# Designing a minibinder against a NIPSNAP domain

The target is a NIPSNAP domain-containing protein from Streptomyces phyllanthi.

Target sequence: MLNGAVALFLGVGPLGTGIPLPLREEIDMGIYELRTYTLASREDLDFYKDVVYPRHASSSKEFGIGGHGIWTGPQDEEPRLYVLASYPEGSDPDELGMRYMQSPGFASDIEDFDVSKIVGVEVKRLTPTASSPLQ

The binder is a helical minibinder of 70 residues.

Starting design: MTDEEKEKEIKRKERVFELQIGLFQLDLLARLIENSKDPERIKKLRKLGAELMKEIRERFEKEVEEIENQ

In silico complex, binder last:
């Protein structure tokens, strides 16, 4: 009988200890966040989306932070920007994001923008499913 | 204004800007903590917040000191 092989498939090693199942490896999956920014006005949104946010493309690369989508919601009552960001595999998005926001590059990006005009920020952490084009 | 006075005003505005970034980060941390159900993430976010608050306090104290020395 193949008791050892069965134990491996069921996540139990020959000694009864837990051996990680080989079914799904999370080491290759990206870490994603959907960030929703609410601006104080349509004018502030326009400046943020057209002038400030594009600057992040260069500054965030140093930290391995990727931008995959930057959208507005034309039916929103409040002026909002939706951003799908990614973080390096194995990173801590909270810690890395804070280090990025303290960086000279980030400060330069927002130098001519009053950050108090960002009146709301929502952050939802996302993990790709197997069929997602973004992994 | 003299050139020296213009330079001091530029530096003062830069310090205020750094404080504004810090306050923005604190607001973000507070929102993440409020919405998290993960005790380990909350603990880490609180540590990040404590470190940031210390940095902001130091920046604010420098601003007050410089005003008093003018």
């Amino acid at each position: 009988m193949l008791n050892g092989a069965v134990a491996l498939f069921l996540g139990v090693g020959p000694l009864g200890t837990g051996i990680p199942l080989p079914l799904r490896e999370e080491i290759d999956m990206g870490i994603y966040e959907l960030r929703t920014y609410t601006l104080a006005s349509r004018e502030d949104l326009d400046f943020y989306k057209d002038v400030v946010y594009p600057r992040h493309a260069s500054s965030s690369k140093e930290f391995g932070i990727g931008g995959h989508g930057i959208w507005t919601g034309p039916q929103d009552e409040e002026p909002r920007l939706y951003v799908l960001a990614s973080y390096p595999e194995g990173s801590d998005p909270d810690e890395l994001g804070m280090r990025y926001m303290q960086s000279p590059g980030f400060a330069s990006d927002i130098e001519d923008f009053d950050v108090s005009k960002i009146v709301g920020v929502e952050v939802k952490r996302l993990t790709p499913t197997a069929s997602s084009p973004l992994q | 204004m003299t050139d020296e006075e213009k330079e001091k005003e530029i530096k003062r505005k830069e310090r205020v800007f750094e404080l504004q970034i810090g306050l923005f980060q604190l607001d973000l941390l507070a929102r993440l903590i409020e919405n998290s159900k993960d005790p380990e993430r909350i603990k880490k976010l609180r540590k990040l917040g404590a470190e940031l608050m210390k940095e902001i306090r130091e920046r604010f104290e420098k601003e007050v000191e410089e005003i008093e020395n003018q």

The target's site includes helical residues between Asp94 and Val115, nearby loop residues, and strand residues such as Val121 and Val123. All structures and binding outcomes here come from computation, not from measurement.

Each variant is compared with the parent sequence, the best design so far. The first parent sequence is the starting design, which has no reliably predicted position on the target.

## Along the binder's two helices

Problem: What does Lys44Arg, in binder helix 2, do?

Solution: The variant is predicted to bind about as well as the parent sequence, which stays. The edit preserves the positive charge, and the binder's placement remains uncertain.

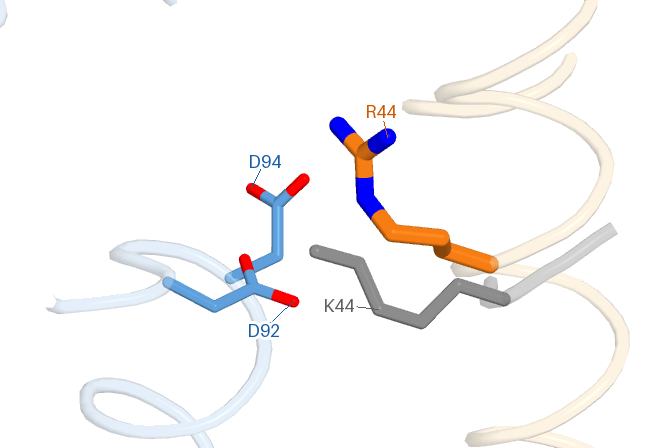
Lys44Arg near target Asp92 and Asp94, with the old side chain gray, the new one orange and target residues blue. In every panel, a dashed line is a polar contact in that particular model; a bond that most other predictions lack is treated as absent in the text.

Problem: How does Gln20Tyr in helix 1 fare together with Leu48Val in helix 2?

Solution: The modelled interaction gets weaker, and both edits are dropped. One adds an aromatic ring and the other shortens a nonpolar side chain, but without a dependable pose neither can be blamed.

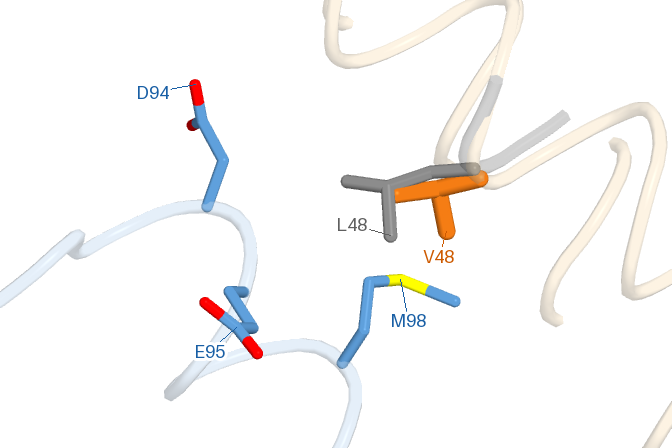
Leu48Val, with target Asp94, Glu95 and Met98.

Problem: What follows from Arg31Lys in helix 1 plus Glu55Ile in helix 2?

Solution: Predicted binding is essentially unchanged, so the parent sequence stays. Exchanging one basic residue for another and removing an acid leaves the pose unresolved.

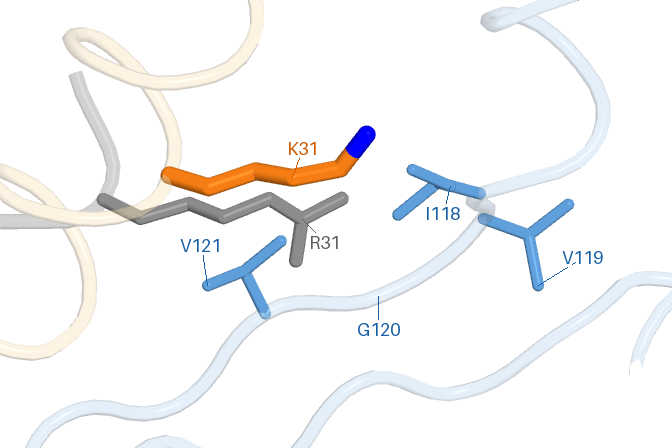
Arg31Lys beside target Ile118, Val119, Gly120 and Val121.

Problem: What happens with Gln20His and Lys44Glu, one on each helix?

Solution: This variant is predicted to bind worse and is set aside. The charge at position 44 is reversed, but there are no trustworthy contacts to tie the loss to either edit.

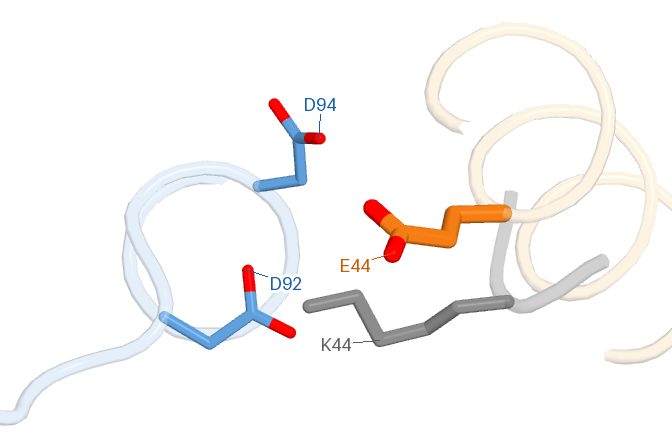
Lys44Glu, with target Asp92 and Asp94.

Problem: Does Leu28Phe, in helix 1, change anything?

Solution: The modelled interaction holds about level, and the edit is not kept. The larger, aromatic side chain leaves the binder's position just as uncertain.

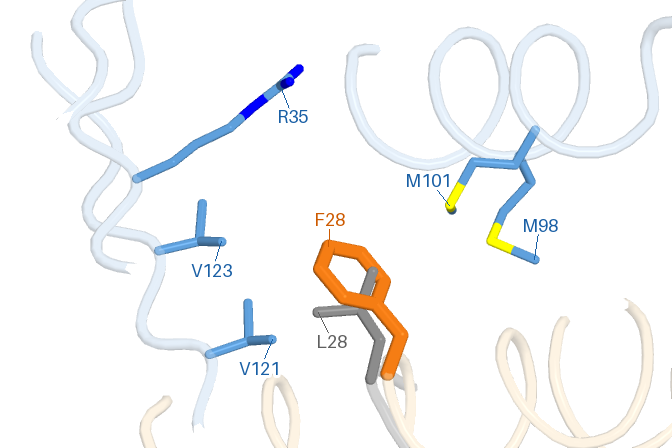
Leu28Phe among target Arg35, Met98, Met101, Val121 and Val123.

Problem: What about the adjacent helix 1 edits Leu28Arg and Leu29Val?

Solution: Binding is predicted to be worse, so both leucines stay. The pair makes this stretch less hydrophobic, though no reliable pose shows whether that is the cause.

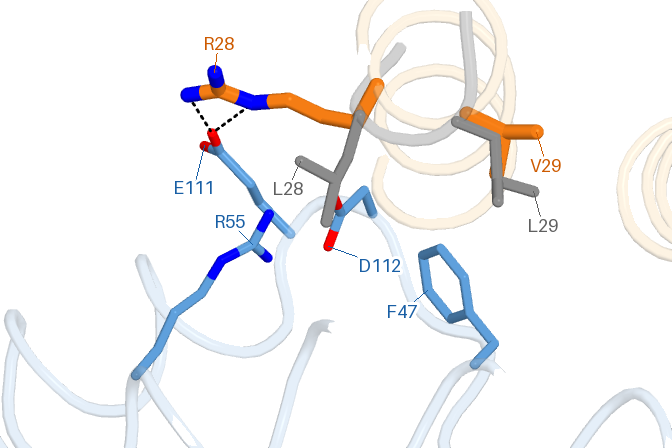
Leu28Arg and Leu29Val, with the old binder laid onto the new pose near target Phe47, Arg55, Glu111 and Asp112.

Problem: How does Gln25Leu, in helix 1, compare?

Solution: It makes little difference to predicted binding, and Gln25 remains. Trading a polar amide for a hydrocarbon does not settle the binder on the target.

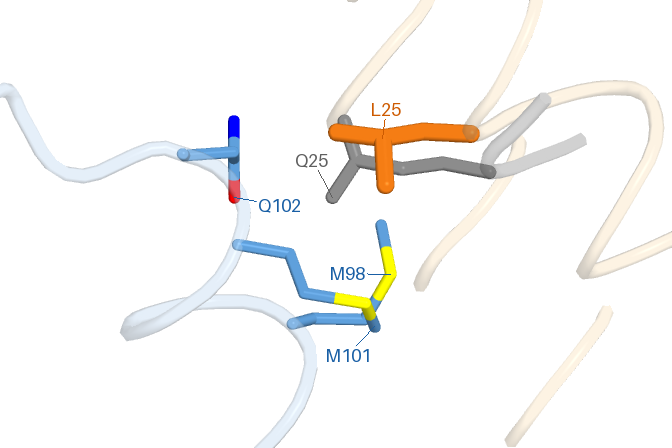
Gln25Leu, with target Met98, Met101 and Gln102.

Problem: What results from combining Leu32Phe in helix 1 with Lys44Glu?

Solution: The modelled interaction weakens, and the pair is discarded. Both variants carrying Glu44 lose ground, which may implicate the acid, but each has a second edit and neither has a dependable pose.

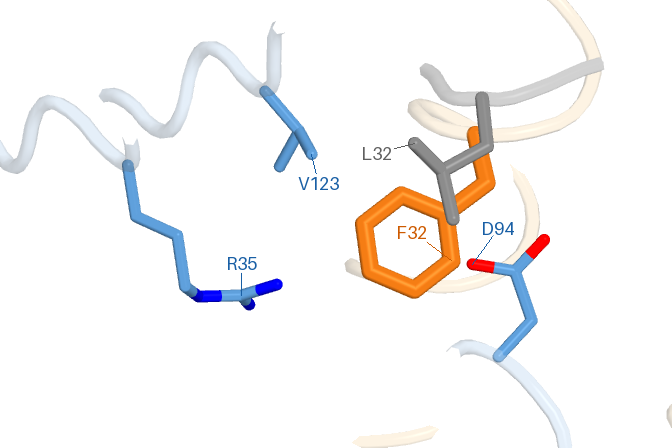
Leu32Phe near target Arg35, Asp94 and Val123.

## Position 17 and the early turns of helix 2

Problem: What does Phe17Ile, in binder helix 1, do?

Solution: The variant is predicted to bind far better and becomes the parent sequence. The binder now takes a well-defined position, with Ile17 resting against target Ala107, Ile110 and the side chain of Glu111 or its backbone. A compact, branched hydrocarbon probably fits this patch more easily than a broad aromatic ring.

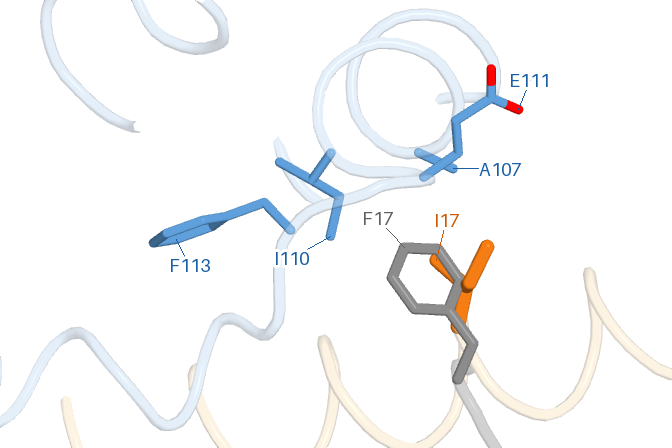
Phe17Ile, with target Ala107, Ile110, Glu111 and Phe113.

Problem: How does Leu45Tyr, in helix 2, fare?

Solution: Predicted binding gets much worse, so Leu45 stays. The leucine lies against target Asp94, whereas with tyrosine the whole pose becomes unreliable. The ring and its hydroxyl may need more room than is available.

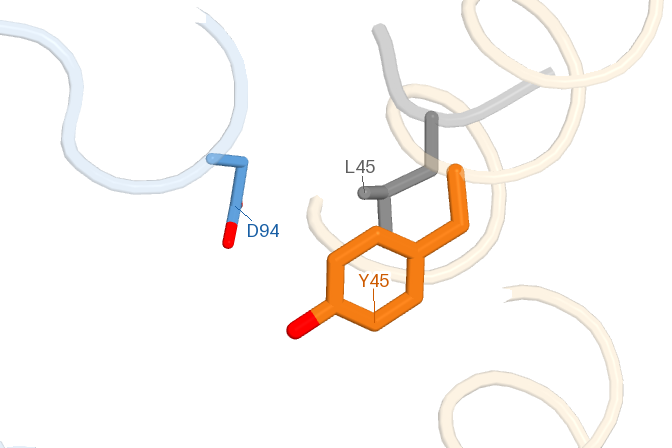
Leu45Tyr beside target Asp94.

Problem: What happens when helix 1 receives Ile17Phe and Leu29Met?

Solution: The modelled interaction becomes much weaker, and neither edit is kept. In the parent sequence, Ile17 meets target Ala107, Ile110 and Glu111, while Leu29 meets Met98. The variant has no clear placement. Restoring Phe17 could account for this, given the earlier single edit there, so the effect of Met29 is unknown.

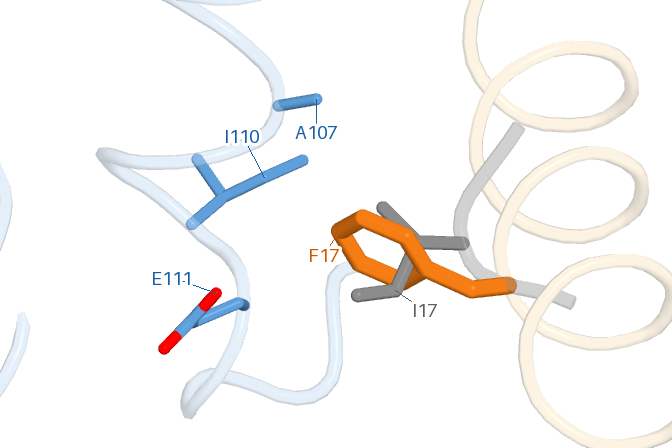
Ile17Phe, with target Ala107, Ile110 and Glu111.

Problem: What comes of Leu32Asp in helix 1 together with Arg41His in helix 2?

Solution: This variant is predicted to bind far worse and is dropped. Leu32 lies against target Val123, but Asp32 gives up that contact and brings a negative charge close to target Asp94. Binder Arg41 forms a salt bridge with Asp94, despite sitting near the positive target Arg125, while His41 offers Asp94 only a hydrogen bond.

Elsewhere, binder Leu28 gains contact with Met101 and Lys44 with Asp94, but Gln25 and Leu29 lose their packing against Met98. A poorer charge match around Asp94 is a plausible cause, though the two edits cannot be separated.

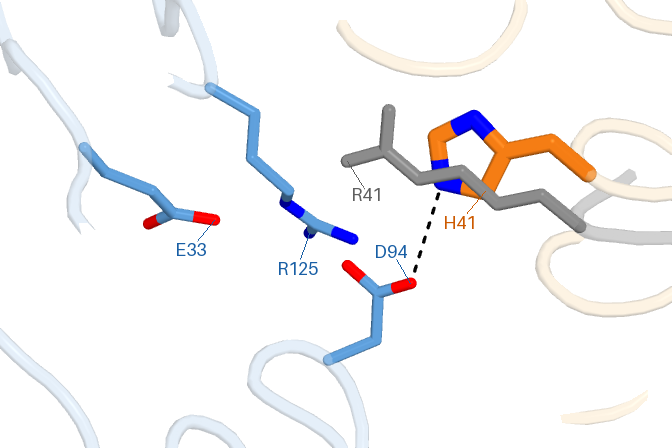
Arg41His, with target Glu33, Asp94 and Arg125.

## Around target Met98, Met101 and Gln102

Problem: What is the effect of Leu52Val, in binder helix 2?

Solution: The modelled interaction gets stronger, and this variant is the new parent sequence. Leu52 only grazes target Met98 and Gln102, and Val52 just brushes Gln102. The gains appear in helix 1, where Gln25 now packs against Gln102 and Leu28 against Met98 and Met101. The shorter side chain may let that helix settle closer to the target.

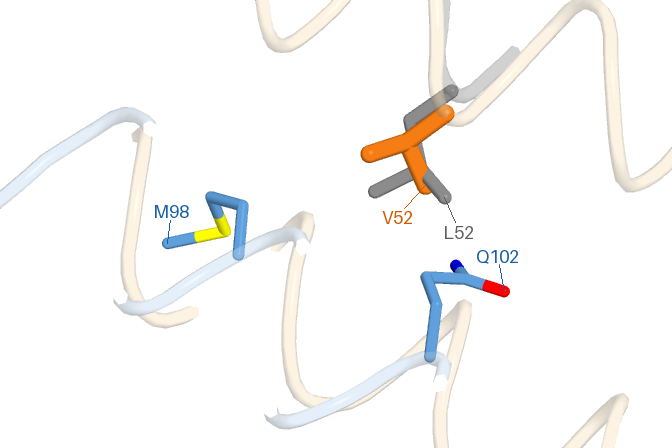
Leu52Val near target Met98 and Gln102.

Problem: How does Ile21Phe, in helix 1, compare?

Solution: The variant is predicted to bind much worse, so Ile21 is retained. The isoleucine nestles among target Met101, Phe106, Ala107 and Ile110, and with phenylalanine the binder no longer has a dependable position. This nonpolar patch seems to select for shape as well as hydrophobicity.

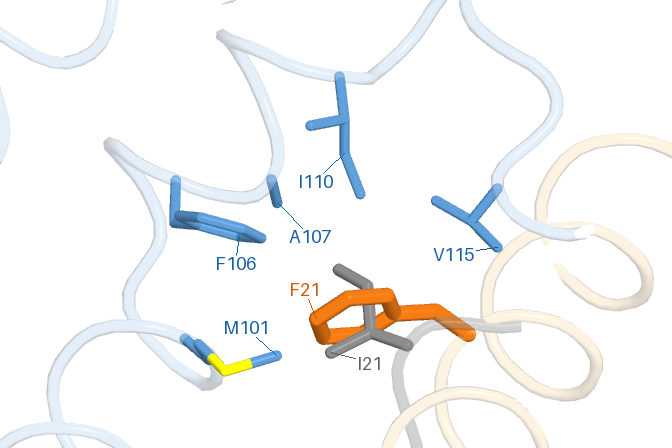
Ile21Phe among target Met101, Phe106, Ala107, Ile110 and Val115.

## The edges of the interface

Problem: What do Glu18Gln in helix 1 and Lys44Arg in helix 2 do together?

Solution: The variant is predicted to bind better, and both edits enter the parent sequence. Glu18 has no consistent contact with the target, while Gln18 lightly touches Ala107. Lysine and arginine at position 44 both form a salt bridge with target Asp92.

These small contact changes do not clearly explain the gain. Removing an acid near an acidic target surface could help, as could arginine's broader charged group. Lys44Arg alone made little difference earlier, but in a binder with no settled pose, so neither edit can take the credit.

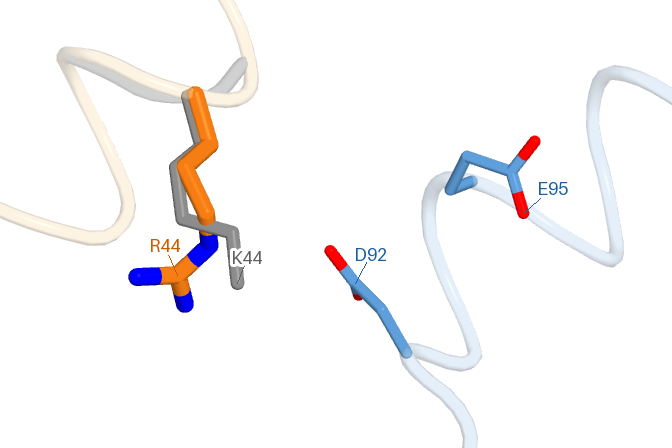
Lys44Arg, with target Asp92 and Glu95.

Problem: What does Leu32Lys, in helix 1, do?

Solution: The modelled interaction is weaker, and Leu32 stays. Lys32 keeps the contact with target Val123 and adds a salt bridge to Asp94, but binder Gln25 loses both its hydrogen bond and its packing with Gln102. The new charge pair may shift the helix at a cost elsewhere. Variants with either charge at position 32 lose ground, which suggests that neutral leucine suits it better.

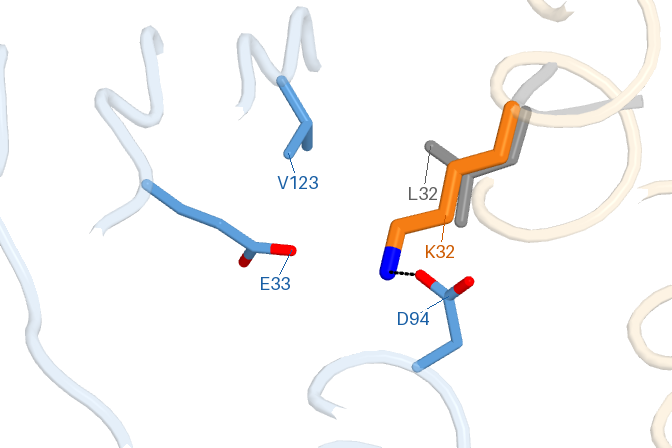
Leu32Lys, with target Glu33, Asp94 and Val123.

## The whole interface

The best design carries Phe17Ile, Glu18Gln, Lys44Arg and Leu52Val. It is predicted to bind far better than the starting design, with a confidently modelled interface.

Final design: MTDEEKEKEIKRKERVIQLQIGLFQLDLLARLIENSKDPERIKRLRKLGAEVMKEIRERFEKEVEEIENQ

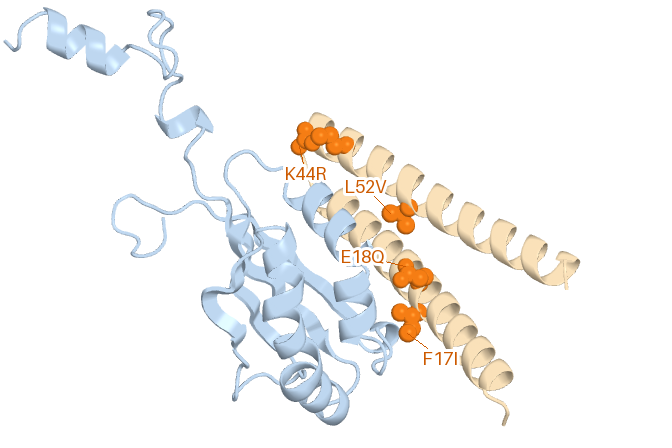
The final complex, with the target pale blue, the binder pale orange and the side chains that differ from the start as orange spheres.

The predictions favor a nonpolar face on binder helix 1, with compact, branched side chains at positions 17 and 21. Ile17 covers target Ala107, Ile110 and Glu111, and Ile21 sits among Met101, Phe106, Ala107 and Ile110. Phe24 continues this face against target Met101, Ile118 and Val121. Leu28 meets Met98 and Val121, Leu29 meets Met98, and Leu32 meets Val123.

Polar side chains accompany this packing. Binder Gln25 hydrogen-bonds to target Gln102 and the backbone of Met98, and Arg31 to the backbone of Val119. On helix 2, positive Arg41 and Arg44 pair with target Asp94 and Asp92 respectively. Leu45 lies against Asp94, and Leu48 against Asp94 and Glu95. Several of these residues were never changed on their own, so their roles rest on the modelled structure.

The predictions also favor valine over leucine at position 52, and Gln18 with Arg44 as a pair. They argue against phenylalanine at 17 or 21, tyrosine at 45 and lysine at 32. Less certainly, because those edits came with others, they discourage acids at 32 or 44 and histidine in place of Arg41.